Student: The target is a PDZ domain-containing protein from Blastopirellula marina: MTSWDLSRQVFGGMRLKDLEPQQRKDLGLSDDQLGLAVRHVGKYGDHAVAQKAGVQVGDVITSIAGIEDNVNESNLLARLANETKRGQEVEVTLLRNGKTQRTNFRLQ

The starting binder is a nanobody, numbered sequentially along its chain: QVQLQESGGGLVQAGGSLRLSCAASGNVSSIVVMGWYRQAPGKEREFVAGILVETTTYADSVKGRFTISRDNAKNTVYLQMNSLKPEDTAVYYCAALTWPDLPYYWGQGTQVTVSS

Modelled complex:
């Protein structure tokens, strides 16, 4: 299974990036809080699930599927692959312009 | 893109005060965080203070002495620096963290020199 296939399955077609420690501080994230920035949101088919749920490039994911601890993008991907199933509804909490927003989407 | 222009630096005696200003222009709607960093000769640039909406954050070395504030109508942030010490001597840079890619934009810097 490729990283693109796994991203489609567990991230709803979004790709994330790690934040530098100072970026986390400037954005108000605690040291132990999840904070990964959305660097890409897929726009077609099964890759558009997060986009249709309203996720935008530049959003900072602070919770996904109940995971809120400070893990990097690769470890988050691995945890979701082990802890979620196809068709599962997942909740996402994100930070945009200093405000918390919540959405959900169904894993493909 | 975002442009940042600092002002208010200068020479001041220890114990004194200065107020720095940073005016933002250009694509100001992309700004998520504004803040101040400083760089002393031979040292790495270090965080001083930041403001996200109304939430302020300070480096430990300046807490209680420096205050960051914002005038949203003017797209300007201020750094009020009180009880200045010789170790506060540095070039002070305004910085803006911008959406969506979260890059920093930097001003040209303003010199603050605190004499003993």
């Amino acid at each position: 299974m490729t990283s693109w296939d796994l991203s489609r399955q567990v991230f709803g077609g979004m790709r994330l990036k790690d934040l530098e420690p100072q970026q986390r501080k400037d954005l108000g994230l605690s040291d132990d809080q999840l904070g990964l920035a959305v660097r890409h949101v897929g726009k077609y088919g099964d890759h558009a699930v997060a986009q249709k749920a309203g996720v935008q490039v530049g959003d900072v994911i602070t919770s996904i599927a109940g995971i809120e601890d400070n893990v990097n993008e690769s470890n988050l991907l691995a945890r979701l692959a082990n802890e979620t199933k196809r068709g599962q509804e997942v909740e996402v909490t994100l930070l945009r312009n200093g405000k918390t927003q919540r959405t959900n989407f169904r894993l493909q | 893109q975002v442009q940042l222009q600092e002002s208010g630096g200068g020479l001041v005696q220890a114990g004194g005060s200065l107020r720095l200003s940073c005016a933002a222009s250009g694509n100001v709607s992309s700004i998520v965080v504004m803040g101040w960093y400083r760089q002393a000769p031979g040292k790495e640039r270090e965080f001083v203070a930041g403001i996200l909406v109304e939430t302020t954050t300070y480096a430990d070395s300046v807490k209680g002495r420096f205050t960051i504030s914002r005038d949203n109508a003017k797209n300007t942030v201020y750094l009020q620096m009180n009880s200045l010490k010789p170790e506060d001597t540095a070039v002070y840079y305004c910085a803006a963290l911008t959406w969506p890619d979260l890059p920093y934009y930097w001003g040209q810097g303003t010199q603050v020199t605190v004499s003993s």

Tutor: Every structure and change in binding here is predicted, not measured.

Student: How do proline in place of the binder's Leu52 and alanine in place of its Pro100 change affinity?

Tutor: They probably lower it. Leu52 in CDR2 rests against the target's Leu27 and Gly98, and Pro100 in CDR3 against its Val57. With both shortened, no reliable binding arrangement emerges. Lost nonpolar contact could explain that, but neither substitution can be blamed alone. The starting design remains the incumbent.

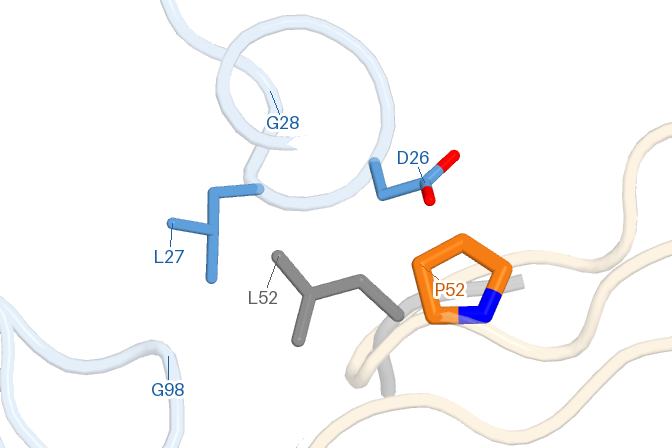
Proline in place of Leu52 near target Leu27 and Gly98, with the old side chain gray, the new one orange and target residues blue. In every panel, a dashed line is a polar contact in that particular model; the description keeps to bonds found in a majority of the models.

Student: What happens to affinity with phenylalanine in place of Val53?

Tutor: Predicted affinity falls. This CDR2 valine only grazes the target's Asn97 and Gly98, yet with phenylalanine the binder's placement becomes uncertain. A rigid, greasy ring may suit that polar loop poorly. Valine stays.

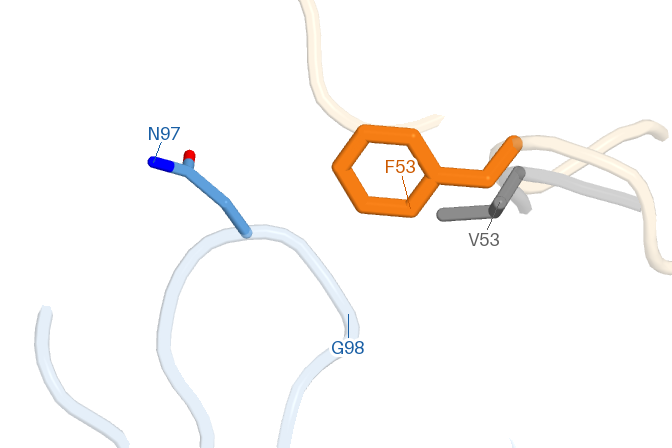
Phenylalanine in place of Val53, beside target Asn97 and Gly98.

Student: Is tyrosine in place of the binder's Leu97 something I'd regret ordering?

Tutor: Probably; predicted binding gets worse. Leu97 in CDR3 makes a hydrophobic contact with the target's Leu27, and the variant has no convincing docked position. Perhaps the longer, flat ring cannot fit where leucine does. The incumbent stands.

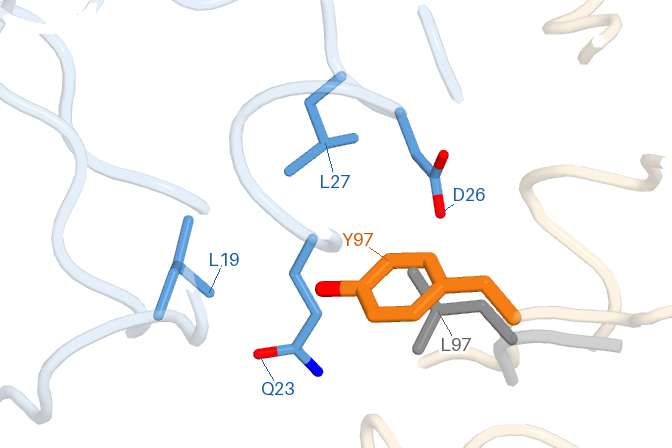
Tyrosine in place of Leu97, with target Leu19, Gln23, Asp26 and Leu27.

Student: What's the effect of glycine in place of Val33?

Tutor: Negative, by prediction. Val33 in CDR1 lies against the target's Asp26. Glycine has no side chain to offer and loosens the backbone, either of which might explain why the complex is no longer well defined. We keep valine.

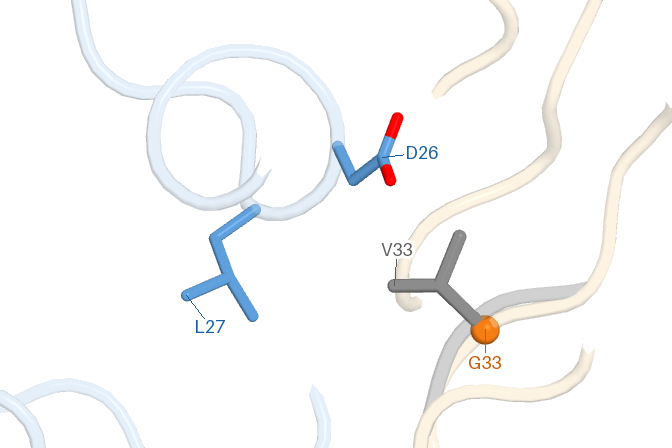
Glycine in place of Val33 near target Asp26 and Leu27, with the variant overlaid on the earlier design's pose.

Student: How do arginine in place of Thr57 and tyrosine in place of Asp101 change affinity?

Tutor: They probably raise it. Thr57 in CDR2 has no lasting contact with the target. Arginine, long and positively charged, reaches the target's helix, forming a salt bridge with Asp26, lying along Lys25 and hydrogen-bonding to that lysine's backbone.

In CDR3, Tyr101 keeps the bond that aspartate's backbone makes to the target's Lys17 and adds packing against its Val57. Both substitutions look useful, though their shares cannot be separated. This variant becomes the incumbent.

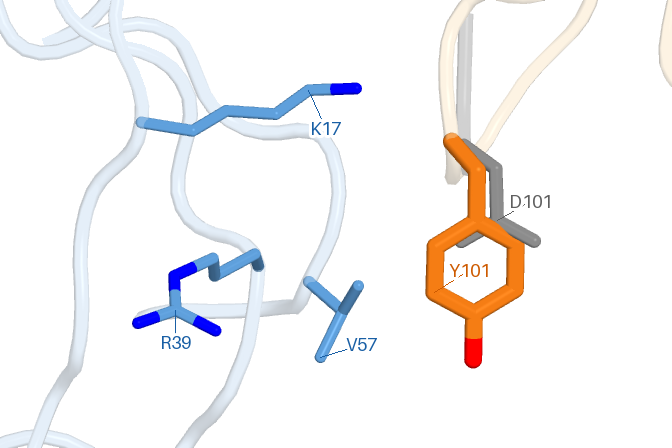
Tyrosine in place of Asp101, with target Lys17, Arg39 and Val57.

Student: What happens to affinity with tryptophan in place of the binder's Leu97?

Tutor: It is predicted to fall sharply. Leucine's contact with the target's Leu27 gives way to a complex with no dependable geometry. Tryptophan is hydrophobic too, so, taken with tyrosine, this suggests a limit on size or shape. Leucine stays.

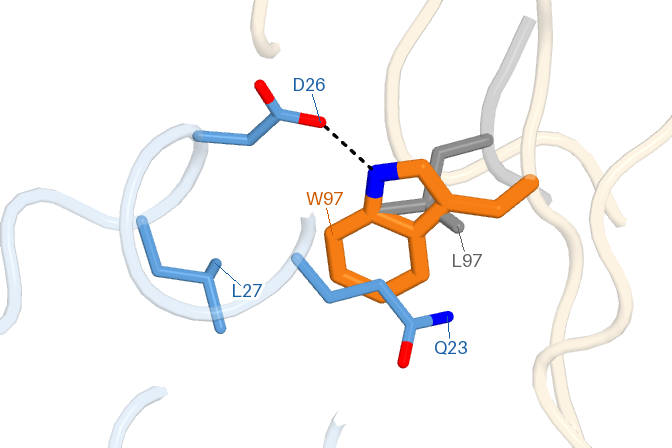
Tryptophan in place of Leu97, near target Gln23, Asp26 and Leu27.

Student: Would I regret ordering aspartate in place of Tyr104?

Tutor: Probably; modelled binding is far worse. This CDR3 tyrosine leans on the target's Gln23 and hydrogen-bonds to its Asp26. Aspartate lacks the ring and the reach, and would bring negative charge toward another carboxylate. That may be why the variant finds no clear position. We discard it.

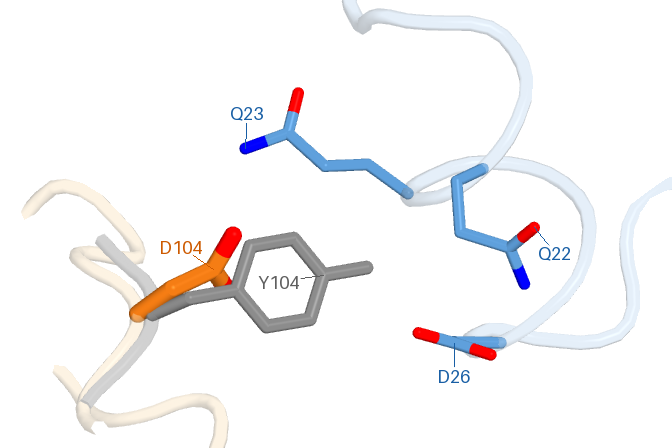
Aspartate in place of Tyr104 near target Gln22, Gln23 and Asp26, with the variant overlaid on the earlier design's pose.

Student: What's the effect of tyrosine in place of Leu97, now that the binder carries Arg57 and Tyr101?

Tutor: Strongly negative, in the prediction. Again, trading away the leucine that touches the target's Leu27 leaves the docking unresolved. The added contacts elsewhere apparently cannot make up for a ring here, and the incumbent holds.

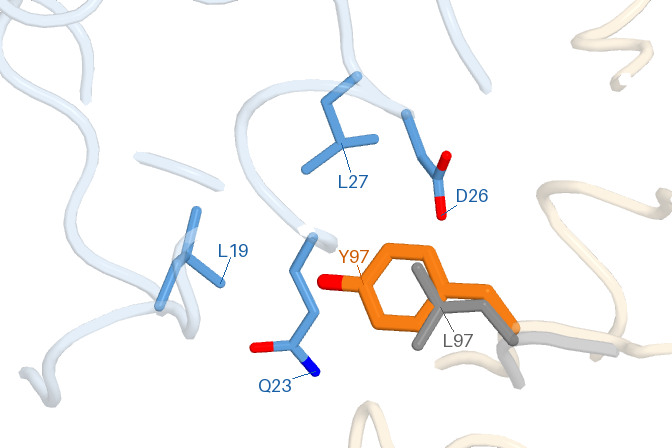
Tyrosine in place of Leu97, alongside target Leu19, Gln23, Asp26 and Leu27.

Student: How does threonine in place of Val53 change affinity?

Tutor: It probably leaves it about unchanged. In the incumbent, valine sits against the target's Asn97, while threonine just brushes Asn97 and Gly98. The two have nearly the same shape, and the new hydroxyl gains no hydrogen bond to the target. Valine is retained.

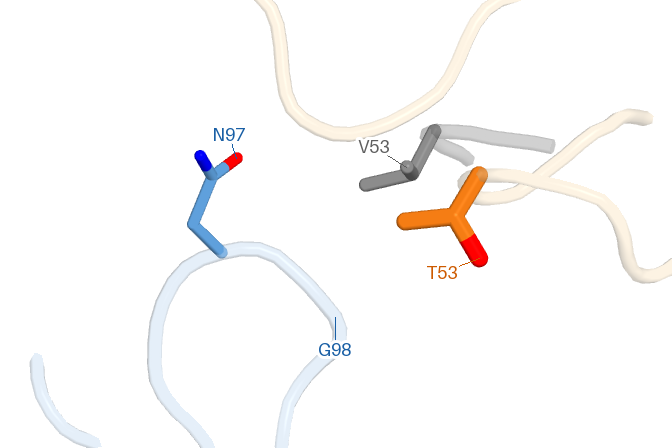
Threonine in place of Val53, next to target Asn97 and Gly98.

Student: What happens to affinity with phenylalanine in place of Leu52?

Tutor: Computed affinity falls. The ring keeps leucine's contacts with the target's Leu27 and Gly98 and even reaches its Leu95. However, the binder's Trp99 loses a hydrogen bond to the backbone of target Val57. The extra bulk may shift the binder, so that a local gain costs something elsewhere. Leu52 stays.

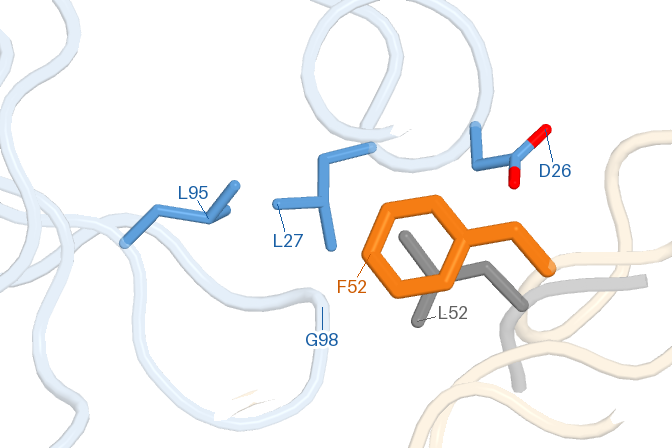
Phenylalanine in place of Leu52, with target Asp26, Leu27, Leu95 and Gly98.

Student: Is glutamine in place of Val53 an order I'd regret?

Tutor: No, it improves predicted binding. Valine merely rests on the target's Asn97. Glutamine keeps that contact and hydrogen-bonds to the asparagine's side chain and backbone. Its flexible amide seems to supply the reach that threonine lacks and the polarity that phenylalanine lacks. This is the new incumbent.

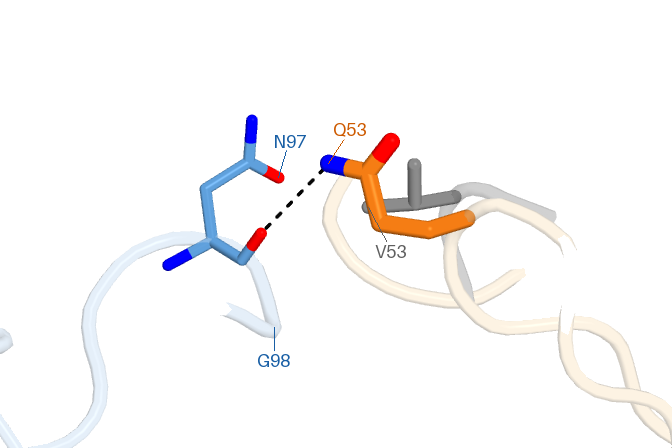
Glutamine in place of Val53, beside target Asn97 and Gly98.

Student: What's the effect of aspartate in place of Val33?

Tutor: Negative, and the predicted loss is large. Where valine packs against the target's Asp26, aspartate would put like charges together, and no trustworthy complex results. Since glycine also does poorly, losing valine's nonpolar bulk may matter as well as repulsion. The incumbent is kept.

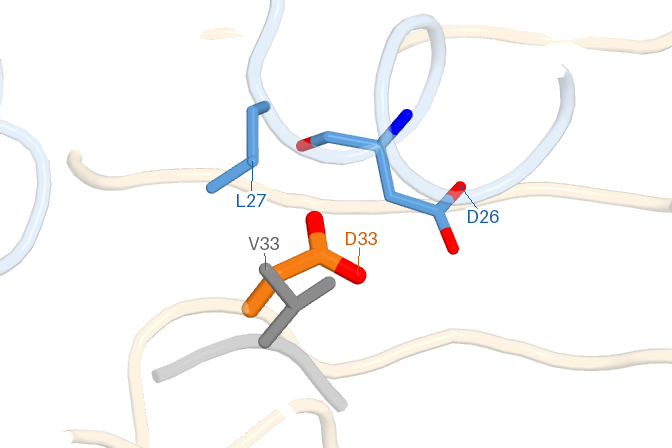
Aspartate in place of Val33, near target Asp26 and Leu27.

Student: How do alanine in place of Leu52 and histidine in place of Tyr104 change affinity?

Tutor: They probably lower it greatly. Leu52 covers the target's Leu27 and Gly98, while Tyr104 packs on its Gln23 and hydrogen-bonds to Asp26 and the backbone of Gln22. Both replacements are shorter and may fail to reach those partners. The variant's position is too uncertain to say which matters more, and neither is carried forward.

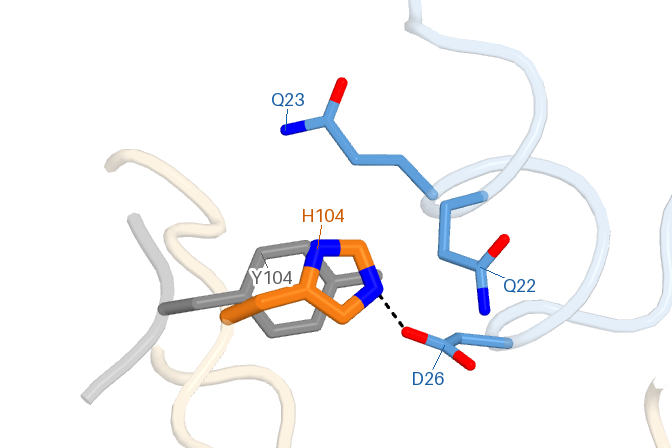
Histidine in place of Tyr104, with target Gln22, Gln23 and Asp26.

Student: What happens with aspartate in place of Ser29, together with alanine in place of Leu52?

Tutor: Predicted affinity drops steeply. Position 29 in CDR1 makes no steady contact with the target before or after. Ala52 loses leucine's hold on the target's Leu27 and Gly98, and the neighbouring Gln53 loses its hydrogen bonds and packing with target Asn97. That suggests leucine helps seat CDR2, although an indirect effect of Asp29 cannot be excluded. Both substitutions are dropped.

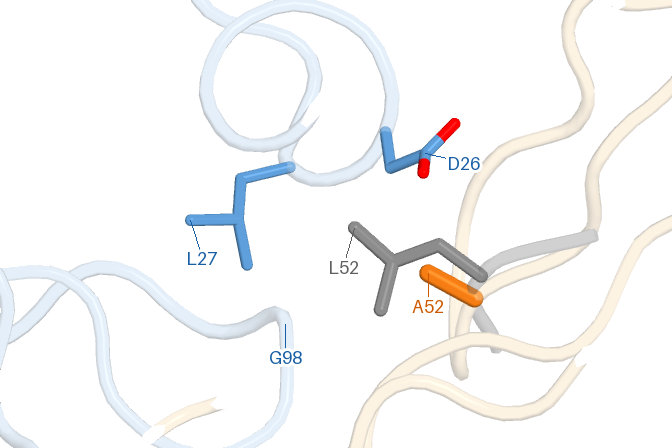
Alanine in place of Leu52, near target Asp26, Leu27 and Gly98.

Student: Would I regret ordering tyrosine in place of Leu102?

Tutor: No, binding is expected to improve. This CDR3 leucine contributes a hydrogen bond from its backbone to the target's Gln23. Tyrosine preserves it, nestles against the target's Leu27, Ala37, Gly58 and Val60, and hydrogen-bonds to the backbone of Gly58. A ring tipped with a hydroxyl seems well matched to a nonpolar patch with an available backbone partner.

Elsewhere, the binder's Tyr104 gains a bond to the backbone of target Gln23, while its Leu52 slips off target Gly98. The variant takes over as incumbent.

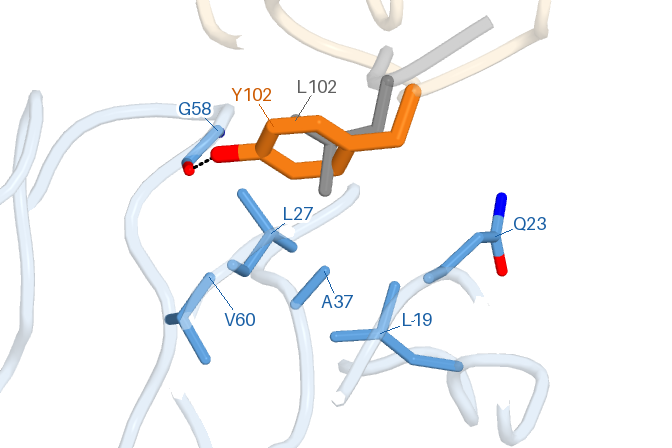
Tyrosine in place of Leu102, among target Leu19, Gln23, Leu27, Ala37, Gly58 and Val60.

Student: What's the effect of glycine in place of Gln53 and aspartate in place of Tyr101?

Tutor: Negative, as modelled. Glycine gives up glutamine's hydrogen bonding and packing with the target's Asn97. Asp101 keeps the backbone bond to the target's Lys17 but loses the ring's contact with its Val57. The binder's Leu52 regains target Gly98 and its Tyr102 picks up target Leu19, apparently too little to compensate. The loss cannot be pinned on either substitution, and the incumbent stays.

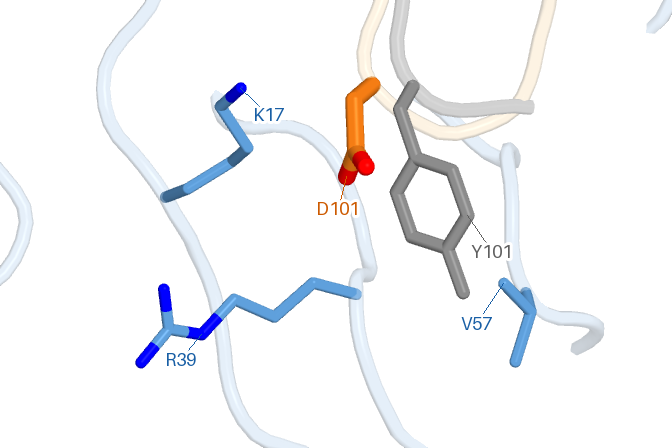
Aspartate in place of Tyr101, with target Lys17, Arg39 and Val57.

Student: Which design is best overall?

Tutor: The one carrying Gln53, Arg57, Tyr101 and Tyr102. It has a confidently modelled interface and is predicted to bind far better than the starting design.

Its sequence is: QVQLQESGGGLVQAGGSLRLSCAASGNVSSIVVMGWYRQAPGKEREFVAGILQETTRYADSVKGRFTISRDNAKNTVYLQMNSLKPEDTAVYYCAALTWPYYPYYWGQGTQVTVSS

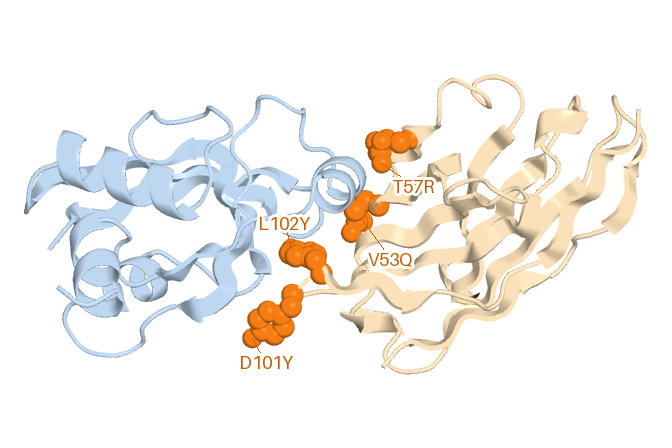
The whole final complex, with the target pale blue, the binder pale orange and side chains that differ from the start as orange spheres.

Student: So what does this target want from a binder?

Tutor: The predictions favor a close fit around its helix from Gln22 to Leu27. Target Asp26 is met by the binder's nonpolar Val33, hydrogen bonds from framework Tyr37 and from Tyr104, and the positive charge of Arg57. Target Leu27 suits leucines at binder positions 52 and 97.

Tyrosine at binder position 102 covers the patch formed by target Leu27, Ala37, Gly58 and Val60 while bonding to backbone. The binder's Trp99, Pro100 and Tyr101 supply rings against target Val57, and a long, polar glutamine at 53 pairs with target Asn97. The evidence for Tyr102 and Gln53 comes from single substitutions, whereas Arg57 and Tyr101 enter together, and Tyr37 and Trp99 are never varied.

The predictions argue against aspartate at binder positions 33 and 104, near target Asp26, against glycine at 33, and against aromatic rings at 52, 53 or 97. Shortening Leu52 also looks risky, though it is only seen alongside other substitutions.